# Mutating an antibody Fv against an eL8-family domain

The binder covers a patch of loops, flanked by helices and strands, on a ribosomal protein eL8/eL30/eS12/Gadd45 domain-containing protein. Nothing here is measured: structures and binding effects alike are computational predictions.

Target: MNSNQWMSLLGLANRARKIISGEELTVKEIRSGKAKLVILARDASANTKKKITDKCGSYHVPYKMVENRYLLGQAIGKEARVVAAILDEGFAKKLMTLLD

Starting Fv: VH: QVQLVQSGAEVKKPGASVKVSCKASGYTITESGTHWVRQAPGQGLEWMGRISGYGGETKYAPRLQDRVTMTRDTSTSTVYMELSSLRSEDTAVYYCARSFDDDEDSRDYWGQGTTVTVSS VL: DVVMTQSPLSLPVTLGQPASISCKSSQSFLDINFQQDINWFQQRPGQSPRRLIYEASNRASGVPDRFSGSGSGTDFTLKISRVEAEDVGVYYCMQDLNYTLTFGQGTRLEIK

The predicted pose of the binder on its target:
Amino acid sequence: MNSNQWMSLLGLANRARKIISGEELTVKEIRSGKAKLVILARDASANTKKKITDKCGSYHVPYKMVENRYLLGQAIGKEARVVAAILDEGFAKKLMTLLD
Amino acid sequence: QVQLVQSGAEVKKPGASVKVSCKASGYTITESGTHWVRQAPGQGLEWMGRISGYGGETKYAPRLQDRVTMTRDTSTSTVYMELSSLRSEDTAVYYCARSFDDDEDSRDYWGQGTTVTVSS
Amino acid sequence: DVVMTQSPLSLPVTLGQPASISCKSSQSFLDINFQQDINWFQQRPGQSPRRLIYEASNRASGVPDRFSGSGSGTDFTLKISRVEAEDVGVYYCMQDLNYTLTFGQGTRLEIK
């Protein structure tokens, strides 16, 4: 999958304020049901990956992996991010079709 | 350990330029960006701009964009901020700081500050 | 053109008493929550700034638990439960958004 497509769409969702990032806030929105899709960088720490994927499993929130924190951060106007959540169902569905 | 060490104090005349250096150690400046923030005497913090880690892209505060240039030398792990056409209002302490926006590292890292005095 | 507005700008406090500082982002879009973008900094006299709070409510490493942050949307608060002499300094909220840092005006905390 071409990284430009998912990064562009995620950027649009971020400008619409439908993205949150960071471990603590992502877990909060997974629990609340507002997180519709979680994106996780492959270079996140083992502890972060485990915590996030366990919460996604428990609350039935899909997740997708991207290559690294710098690509994820860049897509949402940040330097580096290892985890982000999409809070809008429409953006989440489209992003899932673009990500493996 | 992450450390940012800035060049020493400078005294300049109006109309001159100043170039402040910020040498980084304990991390890779191509993976984490650098912000520059200044503080005039008795005043608050003013963001000047940043140079990104990945790609080395710059973004400057609109009020300074026509006078400020940020560059880096990755071989010496050093970031530079140059401010031209200096005015007395540019008298300030100039700080460099590593980017704050890695969500797995909550620690912040600042240089010690560089005093720039602009006087006739 | 984001502006971060702090109040109060000057905060004299009796030693051992609580202190509270508010910060508001000028962004006004509906359903906007800037919690993930909000930081609080302390600057002691003659020193570089130091981050106290990130993501509006998370204490940075090594920050005493008497410091706490709260808020959502556009309105945020820093609290010190019991002010100590070492807390004298200027406190800044800061929004980190789209590679841009926007600082509040600062709140000068003094011991009465």
């Amino acid at each position: 999958m071409n990284s430009n497509q998912w990064m562009s769409l995620l950027g649009l969702a971020n400008r619409a304020r439908k993205i949150i990032s960071g471990e603590e806030l992502t877990v909060k929105e997974i629990r609340s049901g507002k997180a519709k899709l979680v994106i996780l960088a492959r270079d996140a720490s083992a502890n972060t990956k485990k915590k996030i994927t366990d919460k996604c499993g428990s609350y039935h929130v899909p997740y997708k992996m991207v290559e690294n924190r710098y690509l994820l951060g860049q897509a949402i106007g940040k330097e580096a991010r290892v985890v982000a959540a999409i809070l809008d169902e429409g953006f989440a569905k489209k992003l899932m079709t673009l990500l493996d | 350990q992450v450390q940012l060490v800035q060049s020493g104090a400078e005294v300049k005349k109006p109309g001159a330029s100043v170039k402040v250096s910020c040498k980084a150690s304990g991390y890779t400046i191509t993976e984490s960006g650098t912000h520059w923030v200044r503080q005039a005497p008795g005043q608050g913090l003013e963001w000047m701009g940043r140079i990104s880690g990945y790609g080395g892209e710059t973004k400057y505060a609109p009020r300074l964009q026509d006078r400020v240039t940020m560059t880096r030398d990755t071989s010496t792990s050093t970031v530079y901020m140059e401010l031209s056409s200096l005015r007395s209002e540019d008298t300030a302490v100039y700080y460099c700081a590593r980017s704050f926006d890695d969500d797995e590292d909550s620690r912040d890292y600042w240089g010690q500050g560089t005093t720039v005095t602009v006087s006739s | 053109d984001v502006v971060m507005t702090q109040s109060p700008l000057s905060l004299p406090v009796t030693l051992g008493q609580p202190a509270s500082i508010s910060c508001k982002s000028s962004q006004s879009f509906l359903d906007i929550n800037f919690q993930q973008d909000i930081n609080w900094f302390q600057q002691r006299p003659g020193q570089s700034p130091r981050r106290l709070i990130y993501e509006a409510s998370n204490r940075a490493s090594g920050v005493p638990d008497r410091f706490s942050g709260s808020g959502s949307g556009t309105d945020f608060t820093l609290k010190i439960s019991r002010v100590e002499a070492e807390d004298v300094g200027v406190y800044y909220c800061m929004q980190d958004l789209n590679y841009t840092l926007t600082f509040g005006q600062g709140t000068r905390l003094e011991i009465k």

Numbering is sequential along each chain, not an antibody scheme. Each candidate is made from, and compared with, the best design so far, called the parent.

## Candidate 1

Provided lysine is in place of heavy-chain Glu31, leucine in place of light-chain Ser57 and phenylalanine in place of light-chain Tyr99, the predicted hold tightens greatly. Lys31 keeps the packing against target Tyr70 and adds a backbone hydrogen bond to it. Phe99 rests on target Gly77 and Lys78 as tyrosine does, suggesting the hydroxyl is dispensable, while position 57 still has no lasting contact. Heavy-chain Glu104 also reaches target Ser45. Credit cannot be divided, and all three mutations carry forward.

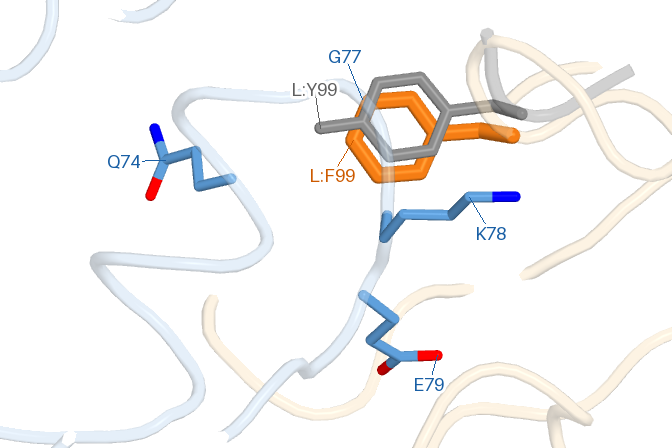
Phenylalanine (orange) in place of light-chain Tyr99 (gray), with target Gly77, Lys78 and Glu79 (blue). Throughout, dashed lines are the polar contacts of just the one model drawn; only those that persist from model to model count as bonds in the text.

## Candidate 2

With asparagine in place of heavy-chain Ser52, glutamate in place of heavy-chain Asp103 and aspartate in place of light-chain Asn58, the binder is predicted to hold far less firmly. In the parent, Asp103 in CDR-H3 nestles against target Gly22, Arg81 and Val82, and Asn58 meets target Glu24. An acid beside Glu24 might be repelled, but no reliable pose emerges to check this.

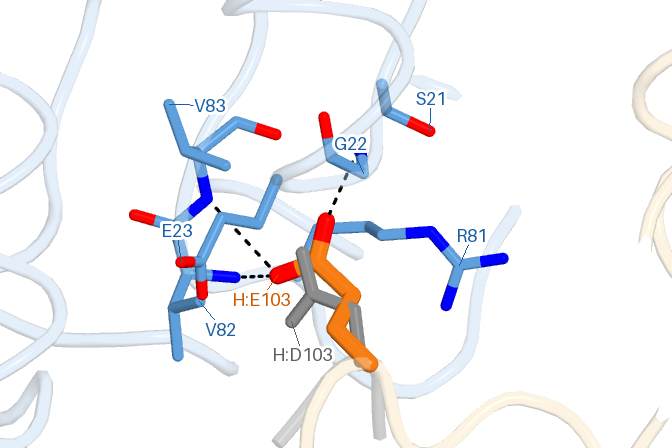
Glutamate in place of heavy-chain Asp103, with target Gly22, Arg81 and Val82.

## Candidate 3

Taken together, glutamines in place of heavy-chain Gly53 and Asp103 appear to strongly disfavor modelled binding. Position 53 trades a backbone hydrogen bond to target Glu79 for packing. Gln103 still bonds to the target's Val82 backbone but packs only against Arg81. Hydrogen bonds to target Tyr70 and Ser45 also vanish, so the larger side chains may unsettle neighboring contacts.

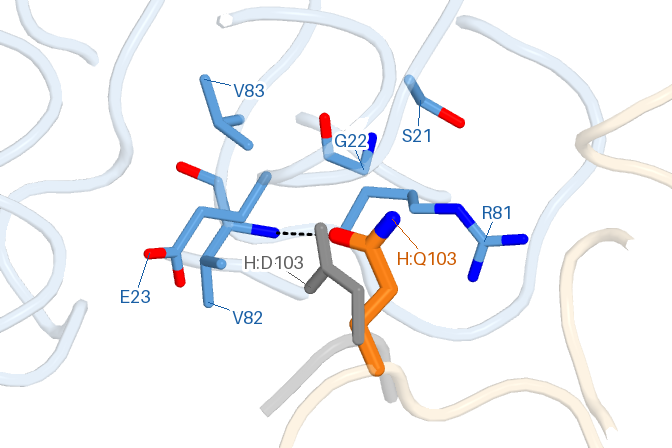
Glutamine in place of heavy-chain Asp103, with target Gly22, Arg81 and Val82.

## Candidate 4

For glutamine in place of heavy-chain Asp101 and tryptophan in place of heavy-chain Asp102, predicted binding strength seems far lower than the parent's. Asp101 normally hydrogen-bonds to the target loop at Glu79 and Arg81, while Asp102 forms a salt bridge with target Arg69. The candidate cannot be placed with confidence, plausibly because this arginine-bearing surface suits small acids.

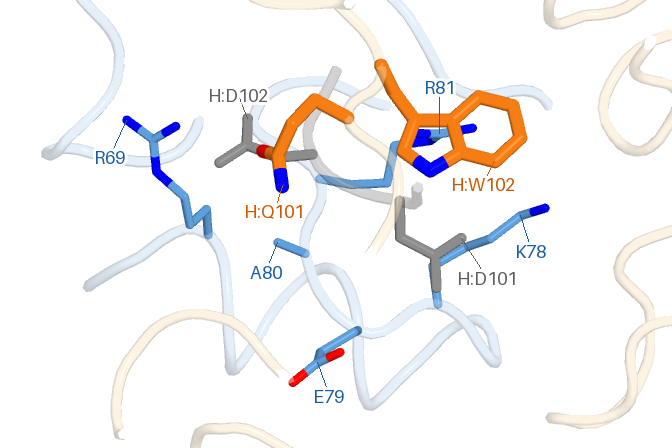
Heavy-chain Gln101 and Trp102 replacing aspartates, overlaid on the parent's pose, with target Arg69, Glu79 and Arg81.

## Candidate 5

Provided arginine is in place of heavy-chain Gly53, glycine in place of heavy-chain Asp103 and phenylalanine in place of light-chain Gln35, the expected hold loosens sharply. Arginine could crowd the approach of Gly53 to target Glu79, and glycine removes the side chain lying against target Val82. Gln35 touches target Leu25 in the parent, but the new pose is too uncertain to interpret.

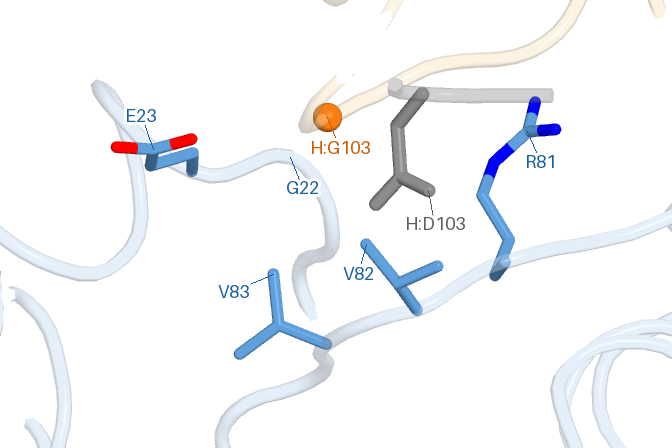
Glycine in place of heavy-chain Asp103, with target Gly22, Arg81 and Val82.

## Candidate 6

With tyrosine in place of heavy-chain Asp101 and phenylalanine in place of light-chain Gln35, the modelled binder holds much less firmly. No dependable pose results. A ring may not fit where Asp101 tucks against target Lys78 and Glu79, although the change beside target Leu25 could also be responsible.

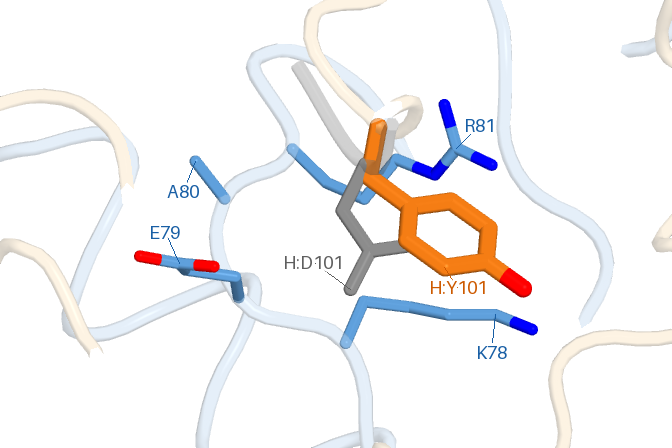
Tyrosine in place of heavy-chain Asp101, with target Lys78 through Arg81.

## Candidate 7

As a set, leucine in place of heavy-chain Asp103, aspartate in place of light-chain Ile32 and tyrosine in place of light-chain Gln35 appear to heavily disfavor predicted binding. The binder shifts. Leu103 bonds to the target backbone at Glu23 instead of Val82, position 32 leaves target Arg17, and Tyr35 exchanges target Leu25 for Asn14 and the loop around Gly77. Heavy-chain Asp101 now has its charge near target Glu79, probably unfavorably.

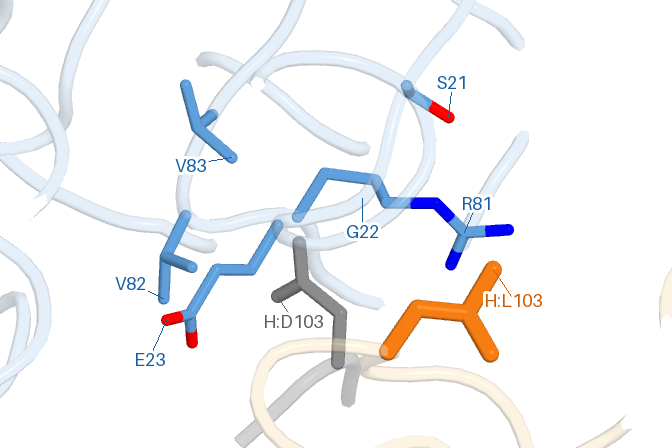
Leucine in place of heavy-chain Asp103, with target Glu23, Arg81 and Val82.

## Candidate 8

For threonine in place of heavy-chain Asp103 and serine in place of light-chain Phe99, computed binding strength falls far below the parent's. Thr103 only grazes target Arg81 and Val82. Ser99 gains a backbone hydrogen bond with target Gly77 but gives up the ring's packing on Gly77 and Lys78. Both replacements seem to fill their sites poorly.

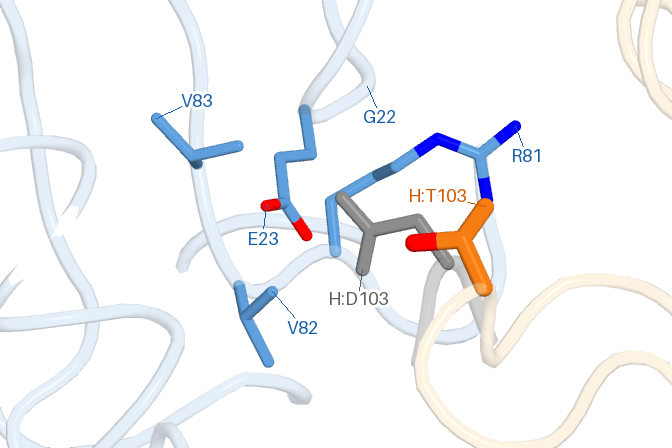
Threonine in place of heavy-chain Asp103, with target Arg81 and Val82.

## Candidate 9

Provided isoleucine is in place of heavy-chain Asp101 and methionine in place of heavy-chain Asp102, the predicted hold loosens greatly. As in candidate 4, the pose is unresolved. These nonpolar side chains can neither pair with target Arg69 nor reproduce the hydrogen bond to the target's Glu79 backbone, which likely contributes.

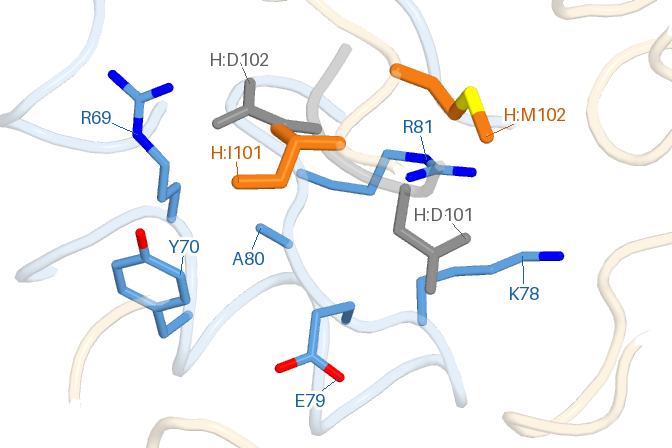
Heavy-chain Ile101 and Met102 replacing aspartates, with target Arg69, Glu79 and Arg81.

## Candidate 10

With glutamates in place of heavy-chain Asp102 and Asp103, the binder is expected to hold less firmly. Glu103 keeps its contacts and adds a hydrogen bond to the target's Val83 backbone. Glu102, however, loses the salt bridge with target Arg69, and heavy-chain Glu104 loses its bond to target Ser45. Charge is unchanged, so side-chain length apparently matters too.

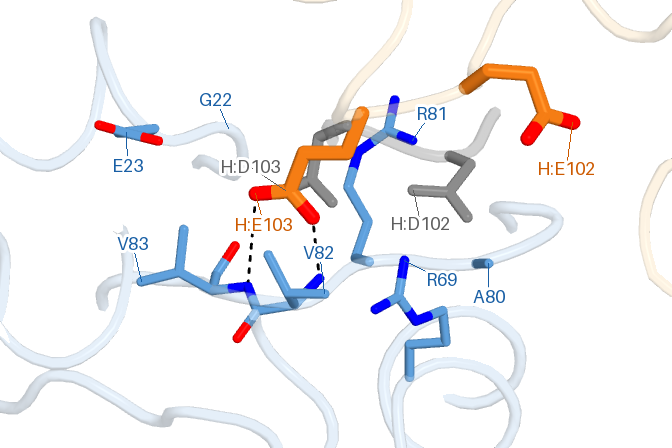
Glutamates in place of heavy-chain Asp102 and Asp103, with target Arg69, Arg81 and Val83.

## Candidate 11

Taken together, aspartate in place of heavy-chain Gly33, glutamate in place of light-chain Gln36 and glutamine in place of light-chain Asp96 appear to strongly disfavor computed binding. Where Gly33 offers target Glu79 a backbone hydrogen bond, aspartate brings a like charge, which may help explain why the binder moves. Position 36 loses its bonds to target Ile19 and Ser21, and position 96 switches from target Lys78 to Glu79.

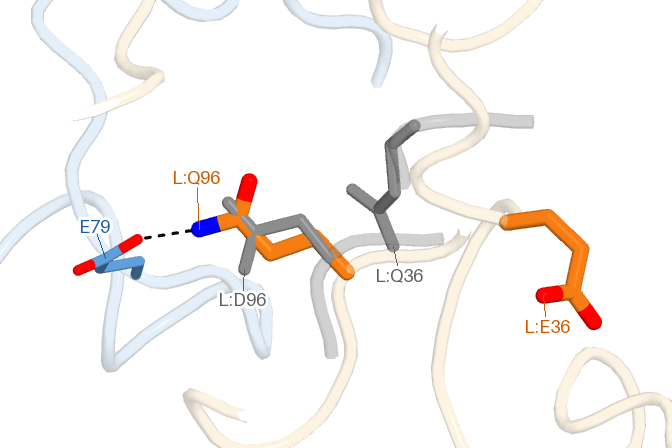
Light-chain Glu36 and Gln96 replacing glutamine and aspartate, with target Glu79 and the parent overlaid on the new pose.

## Candidate 12

For phenylalanine in place of heavy-chain Tyr54 and isoleucine in place of light-chain Asp37, predicted binding strength seems lower than the parent's. Phe54 finds packing on target Gln74, but Ile37 forfeits the salt bridge with target Lys78. New salt bridges elsewhere, to target Arg17 and Arg81, apparently do not compensate.

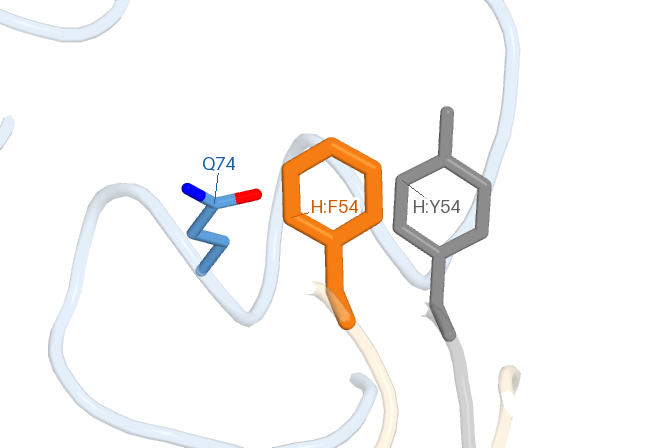
Phenylalanine in place of heavy-chain Tyr54, with target Gln74.

## Candidate 13

Provided phenylalanine is in place of heavy-chain Asp103, asparagine in place of light-chain Asp37 and serine in place of light-chain Asn58, the modelled hold loosens. Phe103 lies against target Glu23 and Val82 without aspartate's hydrogen bond. Asn37 reduces the salt bridge with target Lys78 to a hydrogen bond, and Ser58 scarcely reaches target Glu24. Any of these losses could contribute.

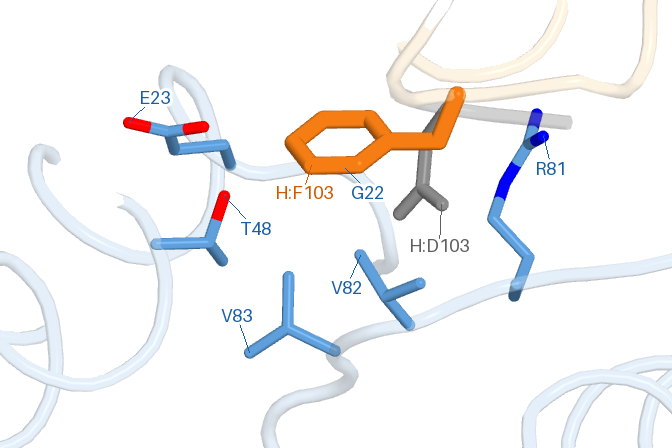
Phenylalanine in place of heavy-chain Asp103, with target Glu23 and Val82.

## Candidate 14

With asparagine in place of light-chain Gln35 and glutamate in place of light-chain Leu97, the binder is predicted to hold more firmly. The shorter amide in CDR-L1 leaves target Leu25 to hydrogen-bond with the target's Ser21 backbone, seemingly taking over from light-chain Gln36, which lets go of that backbone. Position 97 stays out of regular contact. Heavy-chain Asp101 gains a backbone bond with target Ala80 and a salt bridge with target Arg81. Either mutation could be responsible, and both join the parent.

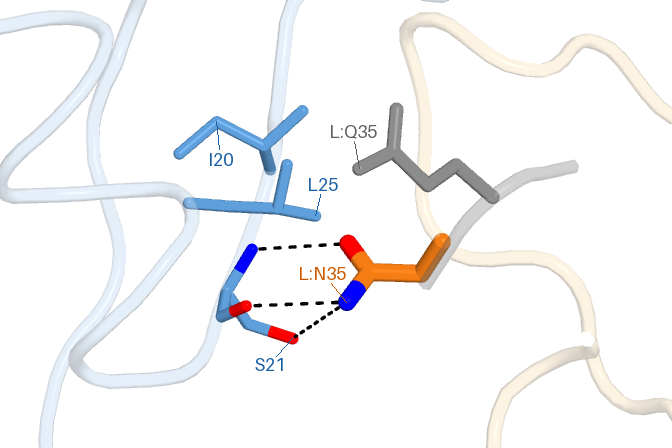
Asparagine in place of light-chain Gln35, with target Ile20, Ser21 and Leu25.

## Candidate 15

As a pair, aspartates in place of heavy-chain Glu57 and Ser106 appear to favor predicted binding. These positions, in CDR-H2 and CDR-H3, make no persistent target contact before or after, so contacts do not explain the gain. Both mutations are kept.

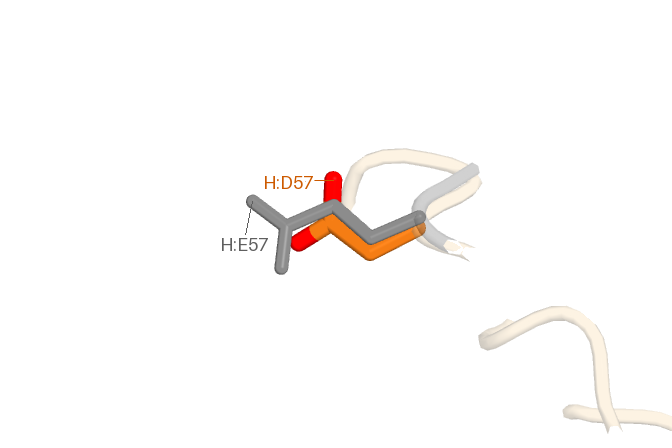
Aspartate in place of heavy-chain Glu57, with no target residue near enough to draw.

## Candidate 16

For alanine in place of heavy-chain Ser32, proline in place of heavy-chain Asp103 and aspartate in place of heavy-chain Glu104, computed binding strength seems lower than the parent's. Position 32 still only brushes target Glu79. Pro103 meets target Ala80 but drops the hydrogen bonds to Val82 and Val83. Asp104 keeps its salt bridge with target Arg69, yet seems too short to reach target Ser45 and Thr48. Heavy-chain Asp101 and Asp102 lose their salt bridges as well.

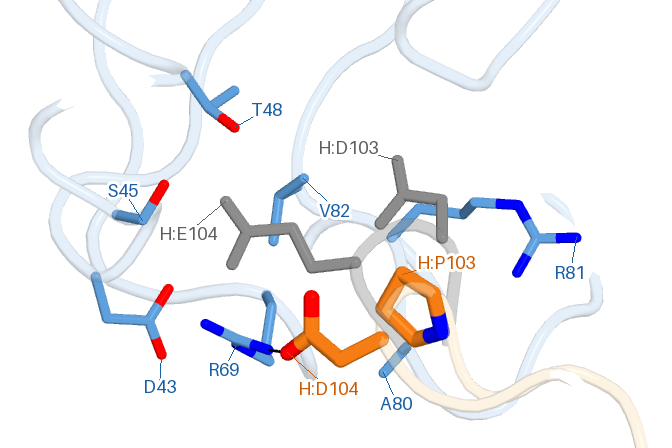
Heavy-chain Pro103 and Asp104 replacing aspartate and glutamate, with target Ser45, Arg69 and Val82.

## The resulting design

Candidate 15 is the best overall, with a confidently modelled interface and far better predicted binding than the start. It carries heavy-chain Lys31, Asp57 and Asp106, and light-chain Asn35, Leu57, Glu97 and Phe99.

Final Fv: VH: QVQLVQSGAEVKKPGASVKVSCKASGYTITKSGTHWVRQAPGQGLEWMGRISGYGGDTKYAPRLQDRVTMTRDTSTSTVYMELSSLRSEDTAVYYCARSFDDDEDDRDYWGQGTTVTVSS VL: DVVMTQSPLSLPVTLGQPASISCKSSQSFLDINFNQDINWFQQRPGQSPRRLIYEALNRASGVPDRFSGSGSGTDFTLKISRVEAEDVGVYYCMQDENFTLTFGQGTRLEIK

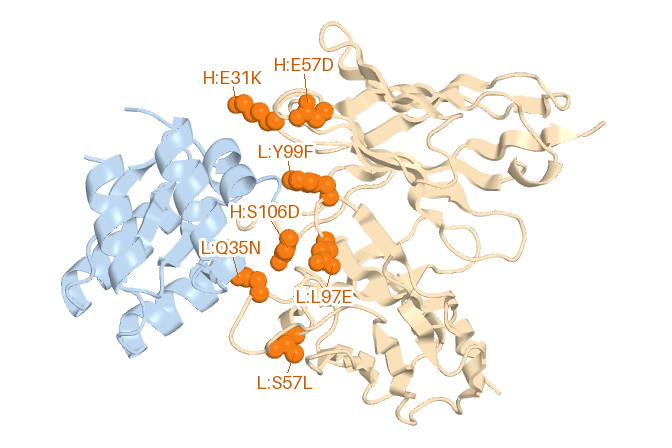
The final complex, with the target pale blue, the binder pale orange and the mutated side chains as orange spheres.

## What this target wants

The predictions favor an acidic CDR-H3 with the proper reach: heavy-chain Asp101 along target Glu79 to Arg81, Asp102 at target Arg69, Asp103 on the target's Val82 and Val83 backbone, and Glu104 spanning target Ser45, Thr48 and Arg69. Heavy-chain Gly33 and Gly53 present their backbones to target Glu79, while heavy-chain Lys31 and Tyr54 cover target Tyr70.

On the light-chain side, they favor an acid at 37 for target Lys78, a short amide at 35 for target Ser21, and an aromatic ring at 99 over target Gly77 and Lys78. Light-chain Phe34, never varied, packs against target Ile20 and Leu87.

The predictions argue against replacing those CDR-H3 acids, even with other acids, enlarging the glycines beside target Glu79, or neutralizing light-chain Asp37. Because mutations always come in groups here, each single-position preference remains an inference.